# Antibody replacements against a polyketide cyclase

The target is a polyketide cyclase from a Bacteroidota bacterium, possibly a single domain of it: MKKDINQKWFFDHTPDKVWDYLTDPKLIAEWLMESDFQPVVGHEFKFTGSGDNCIYDGIAYCKVLDVDPFKHVSYSWRTGPGNGVITVHSVVSWTLTAKDNGTELELSHTGFTDIKDADAHREGWTQLGERFVNRLNEVYQNETTNT

The starting antibody variable domains, numbered sequentially along each chain, are: VH: DVQLQESGPSLVKPSQTLSLTCSVTGDSVSLDFWSWIRKFPGNRLEYMGFVSNIGSTYYNPSLKSRISITRDTSKNQYYLDLNSVTTEDTATYYCANAGLQYWGQGTLVTVSA VL: DIVLTQSPATLSVTPGNSVSLSCRASQSVRMYLHWYQQKSHESPRLLIKYVSQSESGIPSRFSGSGSGTDFTLSINSVETEDFGMYFCQQSMERPLTFGGGTKLEIK

Folding the sequences together gives this model.
């Protein structure tokens, strides 16, 4: 049963730098999607994709569930075919752990009831994770090989 | 919209386990983080811990290994177990979502011989 | 643990007057400071989150300010329904902690 998505990446950067790329909408947009995110529990926001590489109608409807500064952020991730119809309910969680002068980042995306929905999101996260790692490595000239 | 309701015994003897249930409606236990908080006589509030959307937990270190928070997604409930209670555990116990936006009504648990 | 110290412990006010409640943190909590109201026989009610952001449905007479270690909840023109306990809470660092509370009572 692999309906849950769990991926790990390593950055040769401090947790506060990785945190900025998870919680500042301008930095989030460099690797993930445009959003009106705020690290405020209870804040409702959307991720909006451009083009057709976004799942369903290209909008994820979200609500911030937990914020532990520099350590953890999670939000609901609700998607569907369009016009505000929601057929997939899930949760995205990011956990940061300081390790060896860098940061281990874990993605957990859970709550899927259909493996096809999970597989679609898993493929997207794999590609986005590579972009994320490349963006931070490009800016700070460090790399992680953990895929 | 989202509603939480605590249930369980109102009286527990010292050294026993305090066990409470929180029933959730209007949201799924598997899609949020869920907390327990208690209020002692004298209006002191203590955050006890949470269970996450995937069943992982965080516990206040002040409770050490005495606390367990679990869930049953099929019943849309989550639970508090507090072991080896003393009279100092007498408090009103609340369940709440992780953001502490939605609270249950609270249940007074008295620990007395 | 981050200790939150609230003052005064009790505040007596005539309805219609304005008041300010203080919360001081033992170390910086940045913006991660929240305010709750609890009336007799009720559960806590979130009023202000992240220093100054009003929760939905909260009257505009409630406002929050401050940063770092010093925070204030202001109530303009107190109404009789506002009497009760007020708690600050920080979410900068686990465990989450609450202040000792301020009792707002009729003068």
């Amino acid at each position: 049963m692999k309906k849950d998505i769990n991926q790990k990446w390593f950055f040769d950067h401090t947790p506060d730098k990785v945190w900025d790329y998870l919680t500042d909408p301008k930095l989030i947009a460099e690797w993930l999607m445009e959003s009106d995110f705020q690290p405020v529990v209870g804040h409702e926001f959307k991720f909006t994709g451009s083009g057709d590489n976004c799942i369903y109608d290209g909008i994820a409807y979200c609500k911030v569930l937990d914020v532990d500064p520099f350590k953890h952020v999670s939000y609901s991730w609700r998607t569907g075919p369009g016009n505000g119809v929601i057929t997939v309910h899930s949760v995205v969680s990011w956990t940061l752990t300081a390790k060896d002068n860098g940061t281990e980042l874990e993605l957990s995306h859970t709550g899927f009831t259909d493996i096809k929905d999970a597989d679609a999101h898993r493929e997207g996260w794999t590609q986005l994770g590579e972009r994320f790692v490349n963006r931070l490595n490009e800016v700070y000239q460090n790399e992680t090989t953990n895929t | 919209d989202v509603q939480l309701q605590e249930s369980g015994p109102s009286l527990v003897k010292p050294s026993q386990t305090l066990s409470l249930t929180c029933s959730v409606t209007g949201d799924s236990v598997s899609l949020d983080f869920w907390s327990w908080i208690r209020k002692f006589p004298g209006n002191r509030l203590e955050y006890m811990g949470f269970v996450s959307n995937i069943g992982s937990t965080y516990y206040n270190p002040s409770l050490k290994s005495r606390i367990s928070i679990t869930r049953d997604t099929s019943k849309n409930q989550y639970y508090l177990d507090l072991n080896s209670v003393t009279t100092e555990d007498t408090a009103t116990y609340y369940c709440a979502n992780a953001g502490l936006q939605y609270w249950g009504q609270g249940t007074l648990v008295t620990v007395s011989a | 643990d981050i200790v939150l110290t609230q003052s005064p412990a009790t505040l007596s006010v005539t309805p219609g007057n304005s008041v300010s409640l203080s919360c001081r943190a033992s170390q910086s909590v940045r913006m991660y400071l929240h305010w709750y109201q609890q009336k007799s026989h009720e559960s806590p009610r979130l009023l202000i989150k992240y220093v100054s952001q009003s929760e939905s449905g909260i009257p505009s007479r409630f406002s929050g300010s401050g940063s770092g270690t010093d925070f204030t909840l202001s109530i303009n023109s107190v109404e009789t329904e506002d009497f009760g306990m007020y708690f600050c809470q920080q979410s900068m660092e686990r465990p989450l902690t609450f202040g000792g509370g301020t009792k707002l009572e009729i003068k």

All structures and effects described here are a model's predictions, plausible but untested by experiment.

## CDR-L3 and the other binding loops

Would you expect light-chain arginine 94 to proline to destabilise the complex? Yes, the predicted complex is far less stable than with the template, the best design so far, which for now is the starting antibody. In CDR-L3, Arg94 forms salt bridges with target Asp66 and Asp68 and rests against the latter. Proline has no charge to offer and restricts the backbone, and the model finds no reliable binding arrangement.

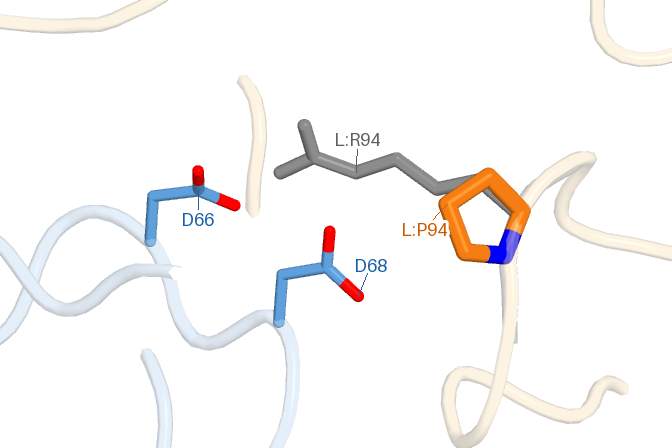
Light-chain arginine 94 to proline, overlaid on the earlier design's pose near target Asp66 and Asp68, with the old side chain gray, the new one orange and target residues blue. Each close-up shows one of several predicted models, with close polar atoms joined by dashes; a bond that most other predictions lack is treated as absent in the text.

Would you regret ordering heavy-chain aspartate 32 to tyrosine together with light-chain methionine 31 to isoleucine? Probably, as predicted binding gets much worse. Asp32, in CDR-H1, only grazes target Leu65, and Met31, in CDR-L1, makes no lasting contact. The variant cannot be placed with confidence, but such faint contacts do not reveal why, or which replacement is responsible.

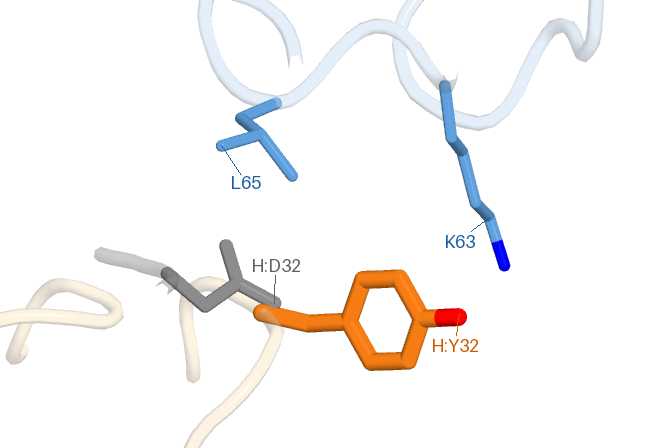
Heavy-chain aspartate 32 to tyrosine, with target Lys63 and Leu65.

Does heavy-chain tyrosine 102 to leucine bind better or worse than the template? Neither, the prediction is about the same. This CDR-H3 position holds no steady contact with either side chain, so the ring seems to matter little to the target. The template keeps tyrosine.

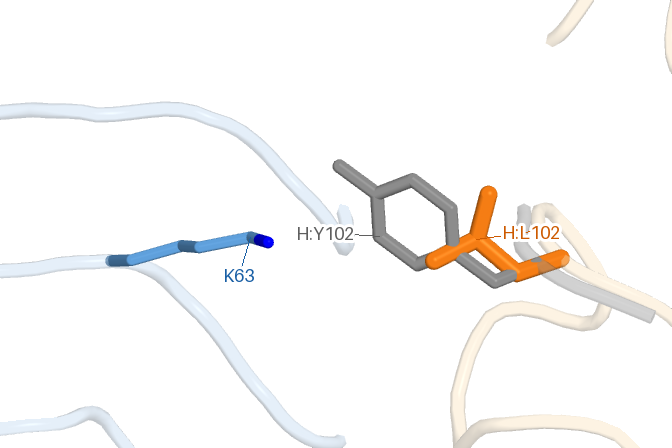
Heavy-chain tyrosine 102 to leucine, with target Lys63.

Does light-chain arginine 94 to glutamate help or harm? It greatly harms predicted binding. The positive charge that paired with target Asp66 and Asp68 becomes a negative one, which probably repels them. No dependable pose emerges.

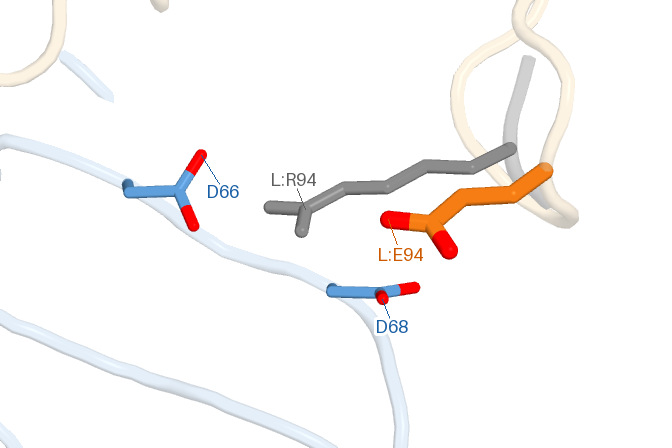
Light-chain arginine 94 to glutamate, with target Asp66 and Asp68.

Is light-chain methionine 92 to glutamine bad news for binding? Yes, the model says it is. In CDR-L3, Met92 lies against target Pro69, whereas glutamine only brushes Asp68 and Pro69. The two side chains are similar in length, so the likely trouble is a polar amide meeting proline's nonpolar ring.

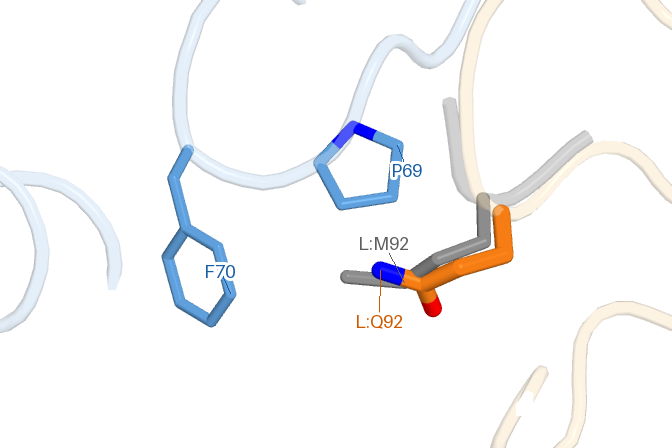
Light-chain methionine 92 to glutamine, with target Pro69 and Phe70.

Is binding increased, decreased or unchanged by light-chain tyrosine 50 to lysine? Decreased, by prediction. Tyr50, in CDR-L2, leans on target Val40 and hydrogen-bonds to the backbone of Val41. Lysine still reaches Val40 but loses that bond, suggesting that this target loop suits a rigid ring with a well-placed hydroxyl.

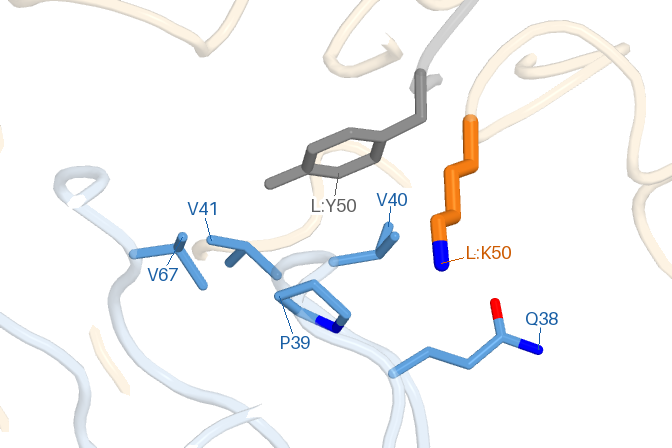
Light-chain tyrosine 50 to lysine, with the target stretch from Gln38 to Val41, and Val67.

Would you expect light-chain arginine 94 to asparagine to destabilise the complex? Yes, it likely does, though less severely than proline or glutamate. Short, neutral asparagine gives up both salt bridges and scarcely reaches target Asp68. All three replacements remove a positive charge, which appears to be what this acidic patch needs. Arg94 stays.

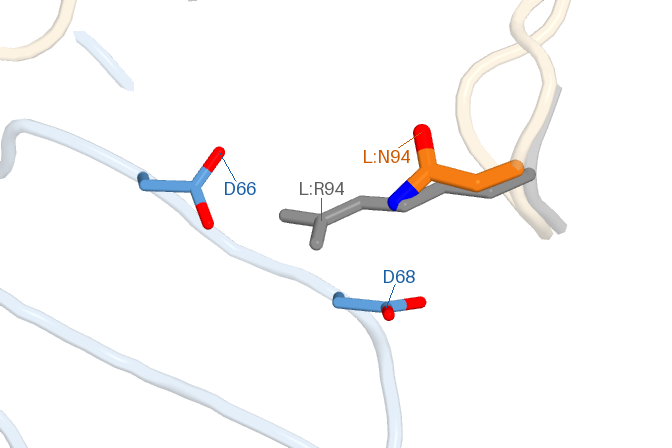
Light-chain arginine 94 to asparagine, with target Asp66 and Asp68.

## CDR-H1 and the light chain along the target's loops

Would you regret ordering heavy-chain leucine 31 to glutamate with light-chain glutamine 53 to methionine? No, predicted binding improves, and both replacements enter the template. In CDR-H1, Leu31 sits against target His89 and Val91, while glutamate only skims Leu65 and His89. In CDR-L2, methionine keeps glutamine's contact with target Val40. A nonpolar side chain may suit that valine better, but the contacts show no obvious gain, and this trial cannot divide the credit.

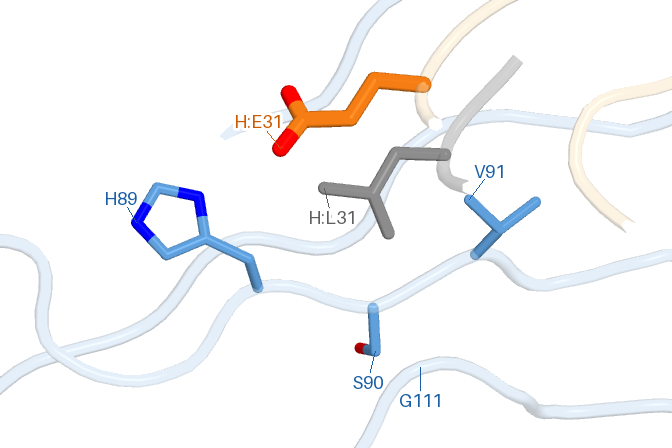
Heavy-chain leucine 31 to glutamate, with target His89, Ser90, Val91 and Gly111.

Does light-chain tyrosine 32 to alanine bind better or worse than this new template? Worse, in the model. The CDR-L1 ring rests on target Pro69, and alanine makes no steady contact. Elsewhere in the light chain, Tyr50 loses its hydrogen bond to target Val41, and Met53 moves from target Val40 to Gln38. The ring may therefore help position its neighbours too.

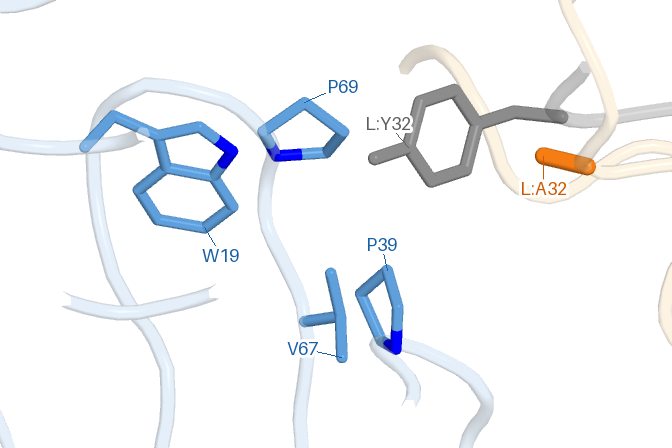
Light-chain tyrosine 32 to alanine, with target Trp19, Pro39, Val67 and Pro69.

Does light-chain tyrosine 32 to leucine help or harm? It harms predicted binding. Leucine only grazes target Pro39 and Pro69, and light-chain Tyr50 and Met53 are disturbed just as with alanine. Nonpolar bulk alone seems a poor substitute for a flat aromatic face against proline, and the template retains Tyr32.

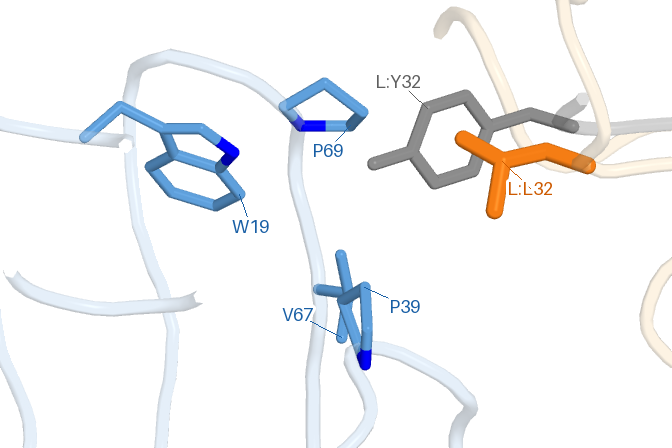
Light-chain tyrosine 32 to leucine, with target Trp19, Pro39, Val67 and Pro69.

Is light-chain arginine 30 to aspartate, combined with light-chain tyrosine 50 to phenylalanine, bad news? Yes, very bad news for predicted binding. Arg30, in CDR-L1, lies against target Phe70, a contact the short aspartate does not keep. Phe50 meets target Pro39 and Val40 but has no hydroxyl for the Val41 backbone. The antibody also shifts, parting heavy-chain Ile54 from target Thr110 and light-chain Met53 from target Val40. Either replacement, or both, could be the cause.

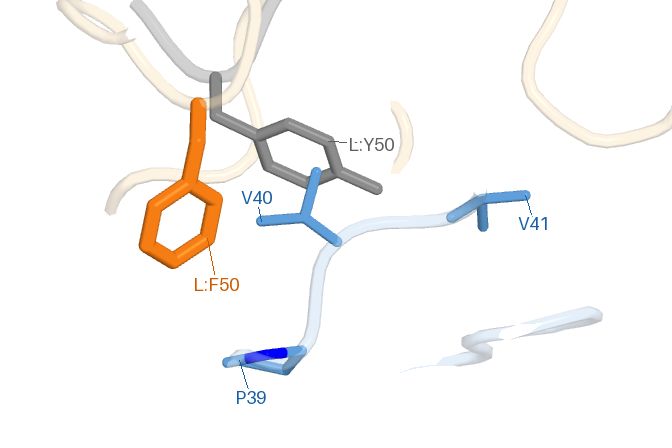
Light-chain tyrosine 50 to phenylalanine, with target Pro39, Val40 and Val41.

## The heavy-chain loops and their light-chain neighbours

Is binding increased, decreased or unchanged by heavy-chain alanine 98 to histidine? Increased, the model predicts, and His98 joins the template. In CDR-H3, alanine only just reaches target Val41 and Leu65. Histidine fits against Val41 and Asp66 and forms a hydrogen bond to Asp66. Its polar ring seems to fill spare room while giving the aspartate another partner, outweighing a lost contact between heavy-chain Ile54 and target Thr110.

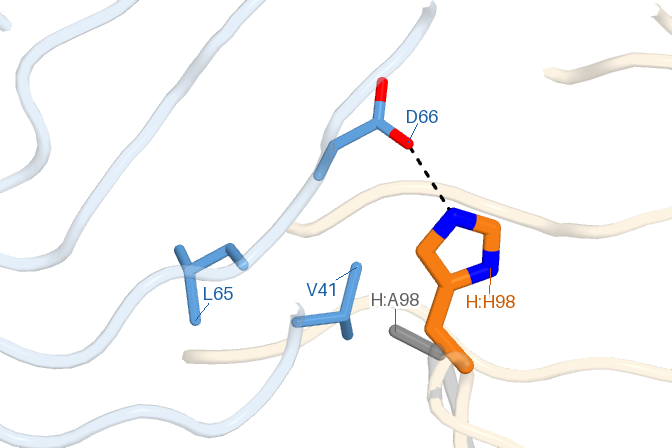
Heavy-chain alanine 98 to histidine, with target Val41, Leu65 and Asp66.

Would you expect heavy-chain aspartate 32 to leucine, with light-chain arginine 30 to phenylalanine, to destabilise the complex? No, stability likely stays about the same, and the template stands. By now Asp32 forms a salt bridge with target Lys63, while leucine merely brushes Lys63 and Leu65. Heavy-chain Asp27 also loses its bridge to Lys63, and heavy-chain Asn53 leaves target Val91. Phe30 preserves arginine's contact with target Phe70. Either the lost contacts matter little, or the two aromatic rings make up for them.

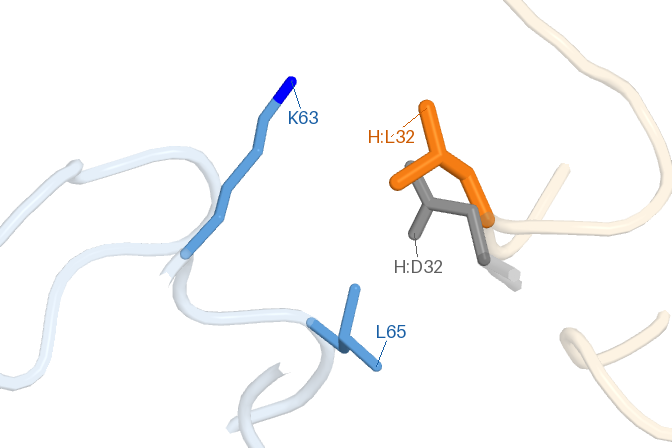
Heavy-chain aspartate 32 to leucine, with target Lys63 and Leu65.

Would you regret ordering heavy-chain serine 52 to aspartate with light-chain glutamate 93 to serine? Not really, since predicted binding is essentially unchanged. Neither the CDR-H2 position nor the CDR-L3 position engages the target steadily, before or after, so these charges probably have little to act on. Neither replacement is kept.

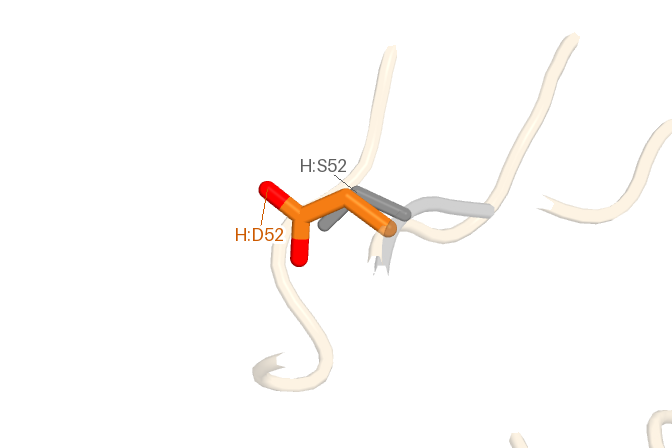
Heavy-chain serine 52 to aspartate, with no target residue near enough to draw.

Does light-chain leucine 96 to tyrosine bind better or worse than the template? Neither, it is predicted to be much the same. Leucine, in CDR-L3, has no lasting contact, and the larger tyrosine just grazes target Asp66 and Val67. So light a touch apparently adds little, and leucine remains.

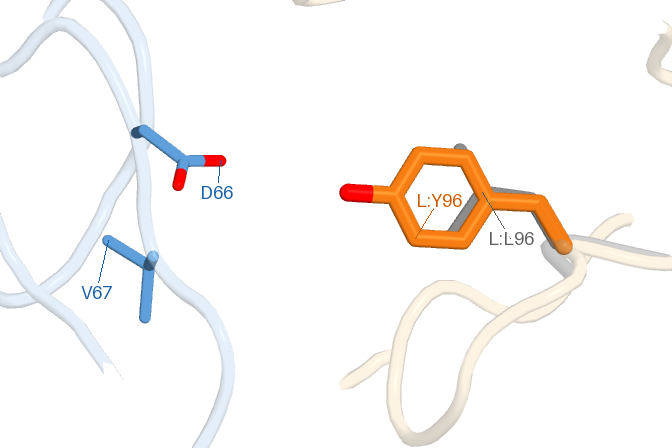
Light-chain leucine 96 to tyrosine, with target Asp66 and Val67.

Does heavy-chain aspartate 32 to tryptophan, with light-chain methionine 92 to isoleucine, help or harm? The pair harms predicted binding and is not kept. Tryptophan trades the salt bridge with target Lys63 for packing against Lys63 and Leu65. Heavy-chain Asp27 and Asn53 again lose their contacts. Met92 now spans target Pro69 and Phe70, but branched isoleucine reaches only Pro69. The leucine 32 variant absorbed similar heavy-chain losses, which hints at position 92 or tryptophan's bulk without isolating either.

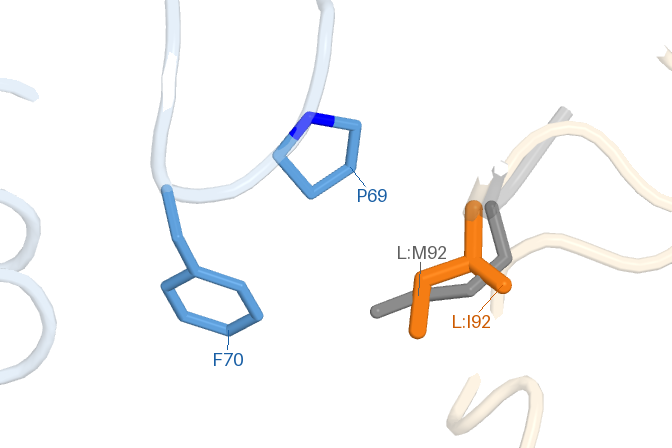
Light-chain methionine 92 to isoleucine, with target Pro69 and Phe70.

## The whole interface

The best design overall carries heavy-chain leucine 31 to glutamate, heavy-chain alanine 98 to histidine and light-chain glutamine 53 to methionine. It is predicted to bind far better than the starting antibody, with a confidently modelled interface.

Its sequences are: VH: DVQLQESGPSLVKPSQTLSLTCSVTGDSVSEDFWSWIRKFPGNRLEYMGFVSNIGSTYYNPSLKSRISITRDTSKNQYYLDLNSVTTEDTATYYCANHGLQYWGQGTLVTVSA VL: DIVLTQSPATLSVTPGNSVSLSCRASQSVRMYLHWYQQKSHESPRLLIKYVSMSESGIPSRFSGSGSGTDFTLSINSVETEDFGMYFCQQSMERPLTFGGGTKLEIK

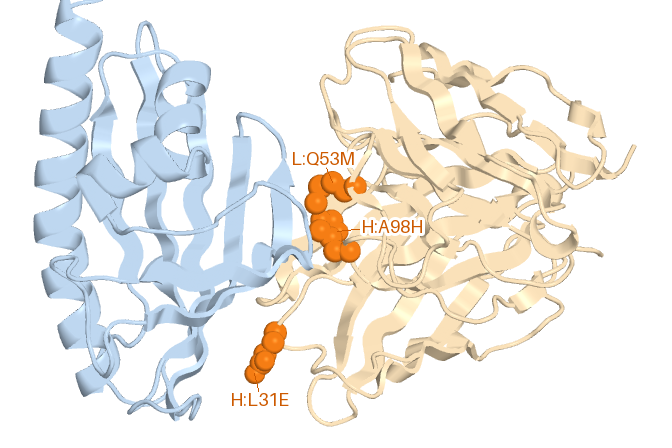
The whole final complex, with the target pale blue, the antibody pale orange and the side chains that differ from the start as orange spheres.

The predictions favor a binder that serves the target's acidic strand, with light-chain Arg94 bridging Asp66 and Asp68 and heavy-chain His98 hydrogen-bonding to Asp66. Heavy-chain Phe33 lies alongside, against target Leu65 and Asp66. Heavy-chain Asp27 and Asp32 pair with target Lys63, although the need for those bridges is less certain.

On the target's loops, the predictions favor aromatic and long nonpolar side chains from the light chain. Tyr32 and Met92 cover target Pro69, with Met92 and Arg30 meeting Phe70. Lys49, Tyr50 and Met53 gather around target Val40, and the Tyr50 hydroxyl reaches the Val41 backbone.

They argue against removing or reversing the charge at light-chain 94, giving up the tyrosines at light-chain 32 and 50, or putting a polar amide at light-chain 92. Large aromatic residues at heavy-chain 32 deserve caution, though they appear only in paired replacements.